Client: This site on the plant protein translation factor SUI1 homolog mixes charged and oily side chains. How can a nanobody cover it without burying charges that have no partner?

The target is: MSDLDIQIPTAFDPFSEANAGDSGAAAGSKDYVHVRIQQRNGRKSLTTVQGLKKEFSYNKILKDLKKEFCCNGTVVQDPELGQVIQLQGDQRKNVSNFLVQAGIVKKEHIKIHGF

The starting nanobody is: QVQLVESGGGLVQAGGSLRLSCAASGIRVSGYALAWYRQDPGKQRALVARIGFMGSTNYDDSVKGRFTISRDNAKNTVHLQMNSLKPEDTAVYYCNADSLAKDSDYWGQGTQVTVSS

In silico complex, binder last:
Amino acid sequence: MSDLDIQIPTAFDPFSEANAGDSGAAAGSKDYVHVRIQQRNGRKSLTTVQGLKKEFSYNKILKDLKKEFCCNGTVVQDPELGQVIQLQGDQRKNVSNFLVQAGIVKKEHIKIHGF
Amino acid sequence: QVQLVESGGGLVQAGGSLRLSCAASGIRVSGYALAWYRQDPGKQRALVARIGFMGSTNYDDSVKGRFTISRDNAKNTVHLQMNSLKPEDTAVYYCNADSLAKDSDYWGQGTQVTVSS
């Protein structure tokens, strides 16, 4: 079991380009899955997941994430980002582990963002 | 080509046990959510037990405490241990593998379980 240690994200700006490192991806940030945390009204955190390949079903993924982590969530349609999974709470580590375990994305193609 | 092959079904007396096995080829079970379904004549298939990607399990209420689903990633198999069997457990049982990709739902041919009183 290597490198399940997801360190604190390096970037504070969720709308800037993802971390440096799209040199290994053919299509830049389009090839990365972005996992972000958003603080709302200083109370509840919201974890967002963006950039999953179109061959995957966002609704299936959401359904399994809710079962695995007993959390609320929804899929929203964003005009600029496309489909985005939203989960209640700080689920960044859980979601990242799930996506790798399920074979949806390789660990090196996930960018975890934070405060 | 993906195949799921069930085994372990048959005739058993009430109170007895069976262990269903499902051997997969063409896929690695570690990349799939795995489940056992049952089908009664004229009805849709109904979920009996499911094991998710992270190992969490879900059971129909009628089998909780009696049935146990398990996955062996090394042997590429999924199992259903069926204890304390009742005549109402009589059905055809199907192995199912489903990934999170669209159109990736695979089914076995089914195995008959018959529980006599």
């Amino acid at each position: 079991m290597s490198d399940l240690d997801i360190q604190i994200p390096t970037a504070f700006d969720p709308f800037s380009e993802a971390n440096a490192g799209d040199s290994g991806a053919a299509a830049g940030s389009k090839d990365y899955v972005h996992v972000r945390i958003q603080q709302r009204n200083g109370r509840k955190s919201l974890t967002t997941v963006q950039g999953l390949k179109k061959e995957f079903s966002y609704n299936k993924i959401l359904k399994d994430l809710k079962k695995e982590f007993c959390c609320n969530g929804t899929v929203v349609q964003d005009p600029e980002l496309g489909q985005v999974i939203q989960l209640q709470g700080d689920q960044r580590k859980n979601v990242s582990n799930f996506l790798v375990q399920a074979g949806i994305v390789k660990k090196e193609h996930i960018k975890i963002h934070g405060f | 080509q993906v195949q799921l092959v069930e085994s372990g079904g048959g005739l058993v007396q009430a109170g007895g046990s069976l262990r269903l096995s499902c051997a997969a080829s063409g896929i690695r079970v570690s990349g799939y959510a795995l489940a056992w379904y049952r089908q009664d004549p004229g009805k849709q298939r109904a979920l009996v037990a499911r094991i998710g990607f992270m190992g969490s399990t879900n059971y129909d209420d009628s089998v909780k405490g009696r049935f146990t689903i398990s996955r062996d990633n090394a042997k590429n198999t999924v199992h259903l241990q069926m204890n304390s069997l009742k005549p109402e457990d009589t059905a055809v049982y199907y192995c199912n593998a489903d990934s999170l990709a669209k159109d990736s739902d695979y089914w076995g041919q089914g195995t008959q379980v018959t529980v006599s009183s």

Consultant: We can compare each variant with the incumbent, the best design so far. All structures and outcomes here are computed, not measured. Swaps always refer to the binder.

Client: What about M54→L/A101→F, in CDR2 and CDR3?

Consultant: The start has no reliable pose, so its contacts are unknown. The pair is expected to hurt, and the variant's placement is also uncertain.

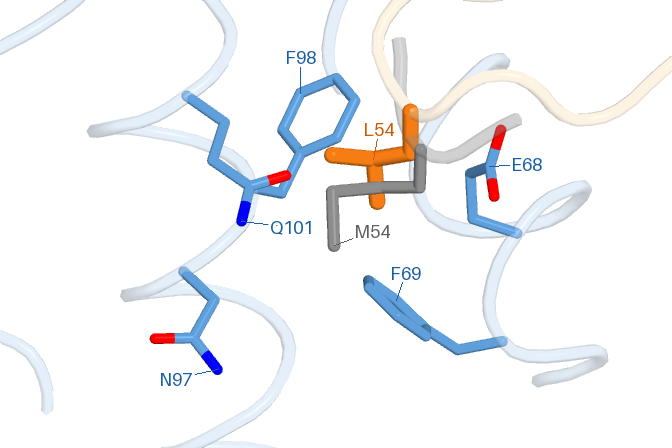
M54→L near target E68, F69 and F98, with the old side chain gray, the new one orange and target residues blue. Throughout, dashed lines are the polar contacts of just the one model drawn; the discussion ignores those that don't recur across predictions.

Client: And F53→E/G55→V, both in CDR2?

Consultant: Predicted affinity decreases. An aromatic ring and a flexible glycine go together, but no dependable pose tells us which matters.

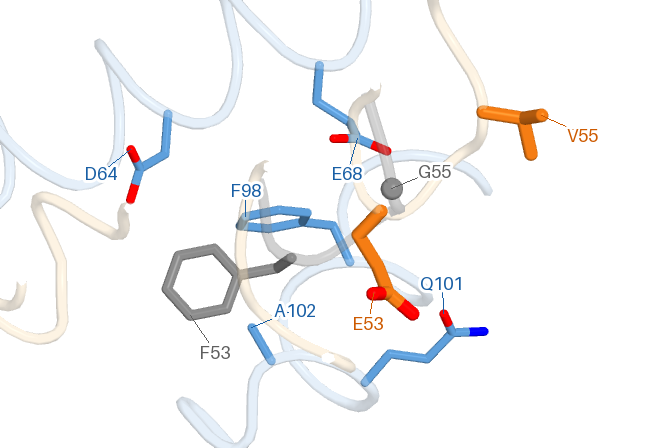
F53→E/G55→V with target D64, E68 and F98.

Client: G31→M/R50→K, in CDR1 and CDR2?

Consultant: It is inferior by the score, with no trustworthy contacts to explain why.

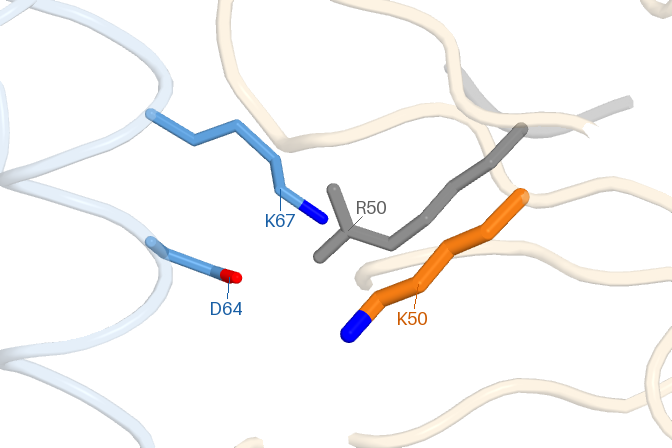
R50→K with target D64 and K67.

Client: How about S56→Y/K102→N, adding a ring to CDR2 and removing a charge from CDR3?

Consultant: That variant is predicted to bind more weakly, and its placement stays unresolved.

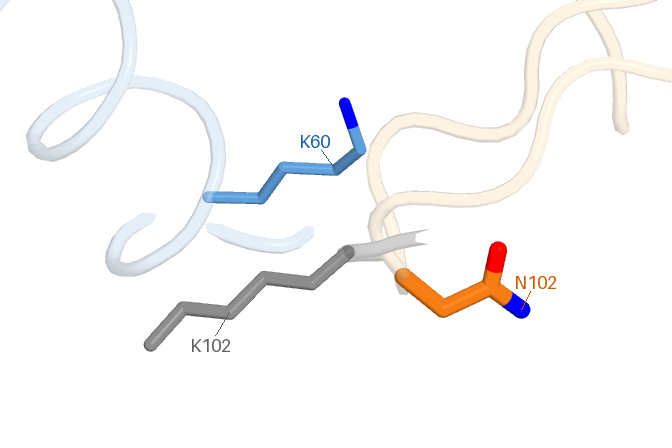
K102→N with target K60, the old binder overlaid on the new pose.

Client: M54→A/K102→I?

Consultant: The pair is predicted to be deleterious, again without a pose to interpret.

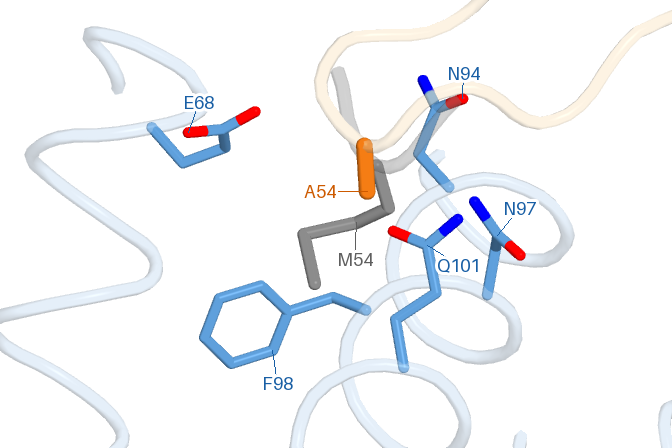
M54→A with target E68, F98 and Q101, the old binder overlaid on the new pose.

Client: F53→G/L100→K, replacing two hydrophobic side chains?

Consultant: It is expected to hurt. Lost oily surface is a possible cause, though no reliable structure supports that.

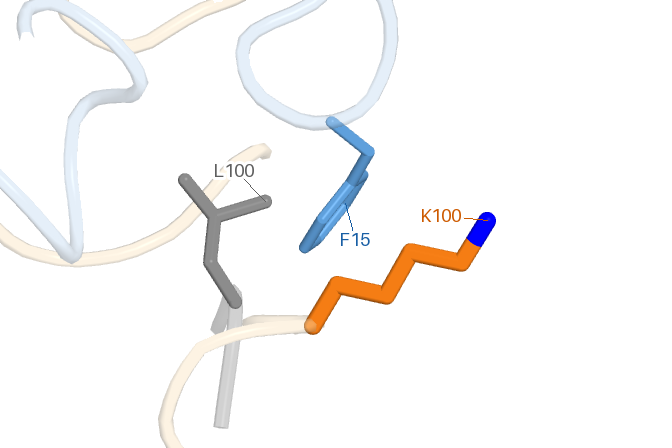
L100→K with target F15, the old binder overlaid on the new pose.

Client: G52→T/S104→R?

Consultant: This is predicted to be neutral. The pose remains unsettled, and the start stays the incumbent.

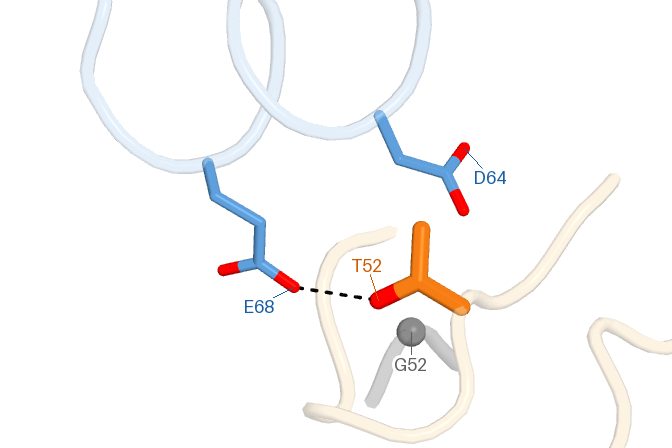
G52→T with target D64 and E68.

Client: D98→I/S99→T, branching two CDR3 neighbors?

Consultant: Predicted affinity decreases, for reasons the uncertain pose cannot reveal.

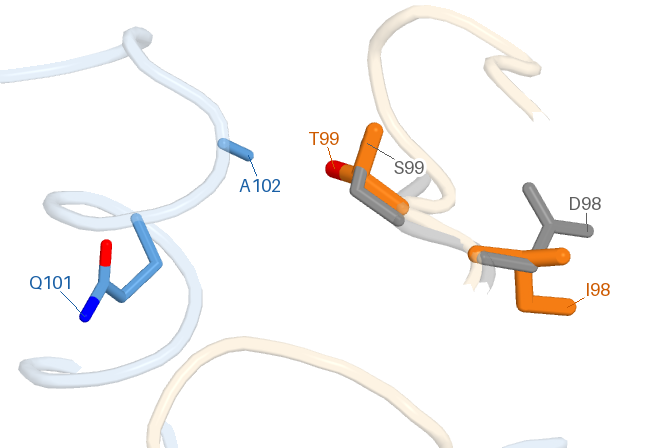
D98→I/S99→T with target Q101 and A102, the old binder overlaid on the new pose.

Client: G31→R/A101→R, replacing small residues in CDR1 and CDR3?

Consultant: This variant is predicted to bind more tightly and becomes the incumbent, with an interpretable pose. R31 hydrogen-bonds to the backbone of target V100 and Q101 and rests against G103. R101 lies against target E55 and F56, forms a salt bridge with E55, and bonds through its backbone to K60. The long arginines plausibly reach partners that small residues cannot, though neither earns credit alone.

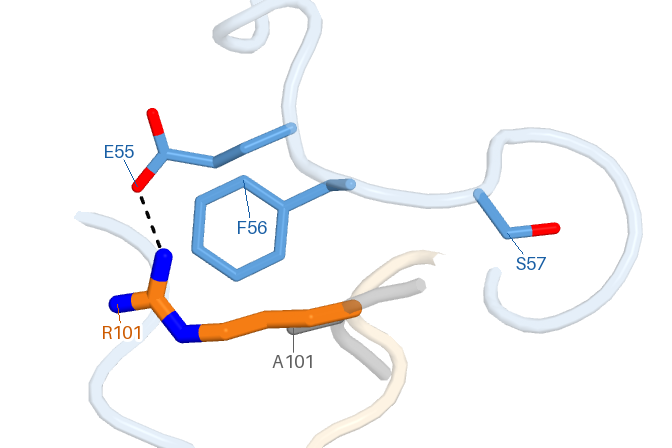
A101→R with target E55, F56 and S57.

Client: What about F53→Y/L100→A?

Consultant: F53 touches target F98 and A102, its backbone bonding to Q101. L100 meets target K60, I61 and F98 and pairs backbones with S57. Predicted affinity increases, so both swaps carry forward.

Y53 keeps its packing, adds target D64 and moves its backbone bond to E68. A100 keeps the backbone pairing and fits against target I61 and I104. Binder S99 gains a bond to target K60, while binder D105 loses its salt bridge there. The smaller alanine may let the loops settle differently, but the tyrosine could matter as much.

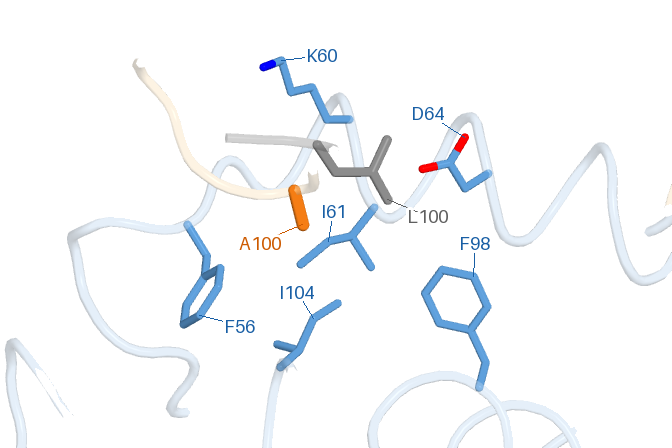
L100→A with target I61, F98 and I104.

Client: R31→H/K102→L?

Consultant: R31 bonds to the backbone of target Q101 and touches G103. K102 bonds to the backbones of target K54 and E55, lying along E55, F56 and S57. The variant is inferior by the score. H31 touches target A102 and G103 without the hydrogen bond, and L102 loses target K54 and F56. Both positions may prefer long hydrogen-bond donors.

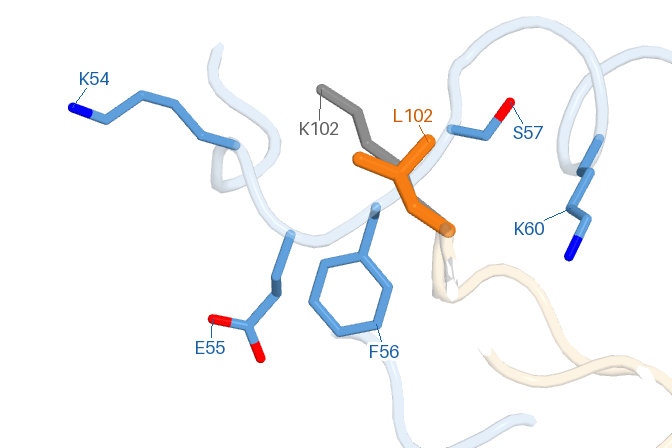
K102→L with target K54, E55, F56 and S57.

Client: A33→T/R50→W?

Consultant: A33, in CDR1, only grazes target D64. R50 forms a salt bridge with target D64 but sits against the like-charged K67. The pair is predicted to be beneficial, giving a new incumbent. W50 lies against target K67 and E68, T33 still grazes D64, and binder S56 gains a bond to the backbone of target E68. Replacing repulsion with aromatic packing probably outweighs the lost bridge, although the swaps are not separated.

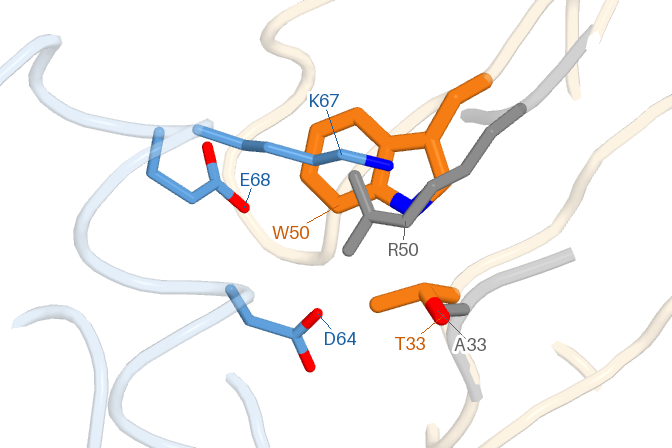
A33→T/R50→W with target D64, K67 and E68.

Client: S99→G/K102→E?

Consultant: S99 bonds through its backbone to target K60, and K102 holds the target loop from K54 to S57. Predicted affinity is about unchanged, so the incumbent stays. G99 keeps the bond, while E102 retains only target S57. New packing by binder A100 and R101 against that loop may compensate.

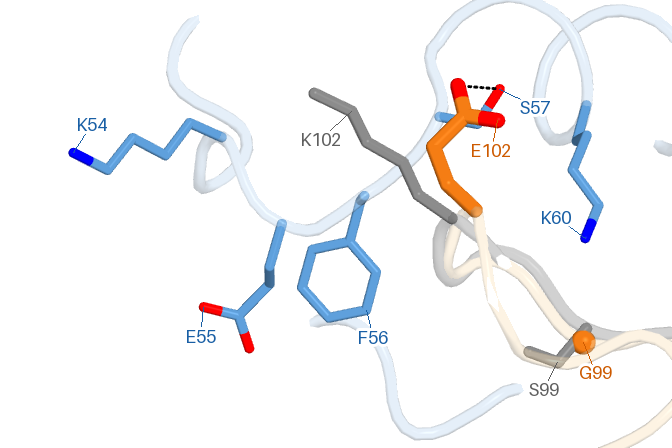
S99→G/K102→E with target K54, E55, S57 and K60.

Client: M54→L/S99→G?

Consultant: M54 nestles among target E68, N97, F98 and Q101, its backbone bonding to E68, and S99 has its bond to target K60. This is expected to hurt. Both bonds survive, but L54 trades target N97 and F98 for F69, and binder S56 loses its bond to the E68 backbone. Binder T33 and Y53 gain bonds to target D64, apparently too little compensation.

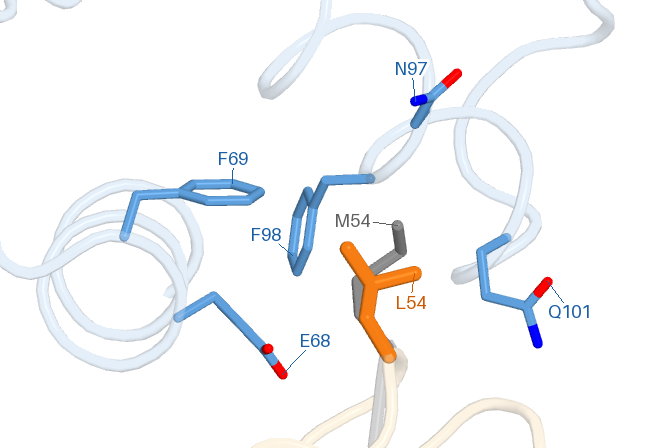
M54→L with target F69, N97 and F98.

Client: M54→L/S56→A?

Consultant: M54 sits as before, and S56 bonds to both the side chain and backbone of target E68. The pair is predicted to be neutral and is not adopted. L54 keeps target F98 and exchanges N97 for F69, while A56 merely touches target E68. The serine's bonds seem dispensable in this setting.

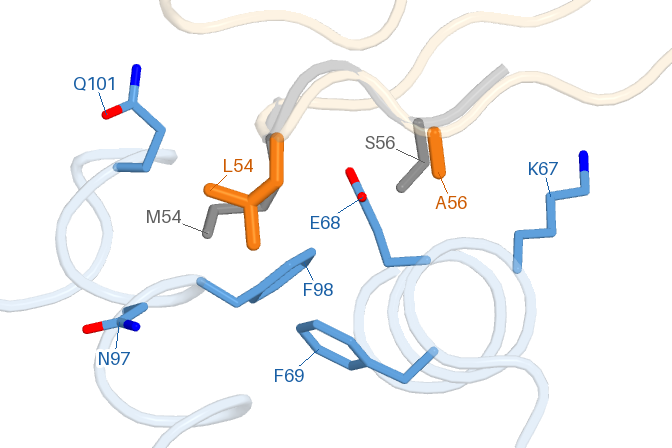
M54→L/S56→A with target E68, F69 and F98.

Client: S56→A/K102→E?

Consultant: S56 holds target E68, and K102 the target loop around E55. Predicted affinity decreases sharply. A56 loses its hydrogen bonds, and E102 leaves the loop, bonding only to target K60. Binder A100 loses target S57 and I104, and binder R101 loses its salt bridge. Repulsion between the new glutamate and target E55 may dislodge CDR3.

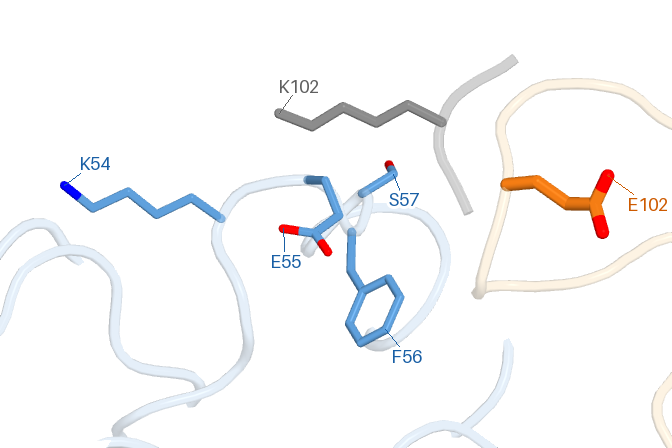
K102→E with target K54, E55, F56 and S57.

Client: M54→L/K102→E?

Consultant: M54 starts against the target helices and K102 along the target loop. The variant is predicted to bind far more weakly. L54 retains all of methionine's partners, but CDR3 suffers the same losses as just before. Since M54→L/S56→A is neutral, K102→E is the likely culprit in both large drops. Its tolerance alongside S99→G might reflect glycine letting CDR3 adjust.

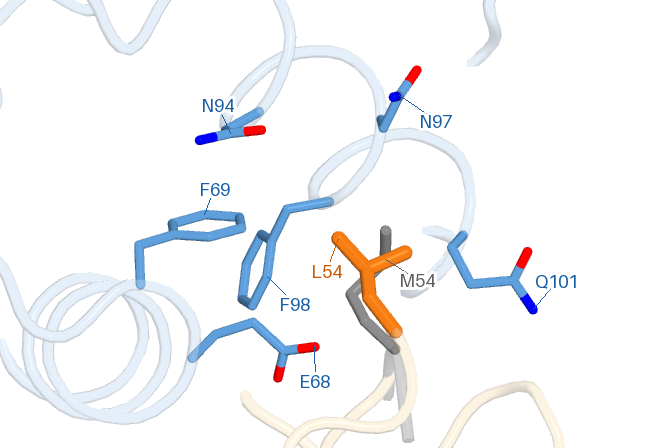
M54→L with target E68, F69, N97 and F98.

Client: M54→L/A100→L?

Consultant: M54 has its usual helix contacts, and A100 fits against target I61 and I104 while pairing backbones with S57. This is predicted to be deleterious. L54 exchanges target N97 for F69. L100 keeps the pairing and regains target K60 and F98 but loses I104, while binder R31 and S99 lose their hydrogen bonds. Leucine's bulk may shift the binder, consistent with the earlier gain from the pair containing L100→A.

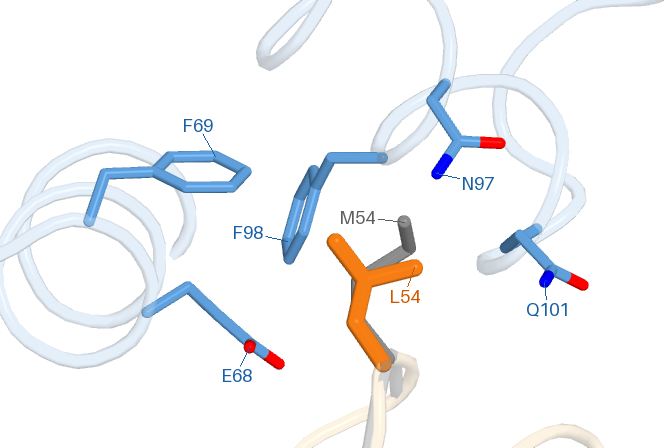
M54→L with target E68, F69, F98 and Q101.

Client: Which design comes out best?

Consultant: The one carrying G31→R/A33→T/R50→W/F53→Y/L100→A/A101→R. It is far superior to the start by the score, though its modelled interface is only moderately confident.

Its sequence is: QVQLVESGGGLVQAGGSLRLSCAASGIRVSRYTLAWYRQDPGKQRALVAWIGYMGSTNYDDSVKGRFTISRDNAKNTVHLQMNSLKPEDTAVYYCNADSARKDSDYWGQGTQVTVSS

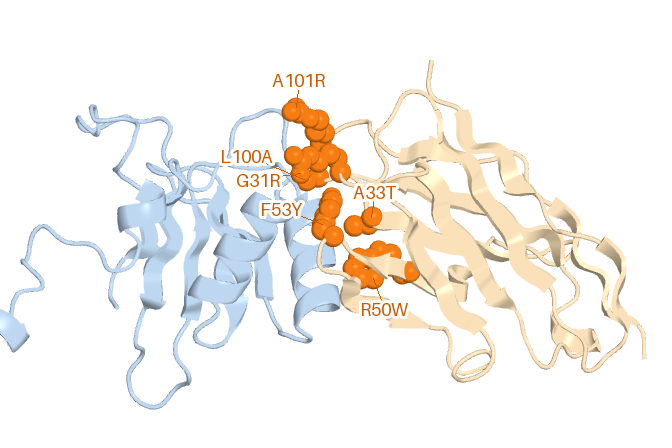
The final complex, with the target pale blue, the binder pale orange and side chains that differ from the start as orange spheres.

Client: So what does this target want from a binder?

Consultant: The predictions favor a CDR3 that follows the target loop from K54 to S57. That means a small residue at binder position 100, against target I61 and I104, followed by long cations: R101 for the charge of target E55, and K102 for the neighboring backbone. Binder D98, S99 and S104 supply polar partners for target K60.

On the helices, they favor aromatic and hydrophobic CDR2 side chains, with W50 against target K67 and E68, and Y53 and M54 against target F98. Binder R31 adds a long donor for the backbone of target Q101.

They suggest avoiding bulk at binder position 100, a positive charge beside target K67 and, in most settings, an acid at binder position 102. Because the swaps come in pairs, each of these preferences remains an inference.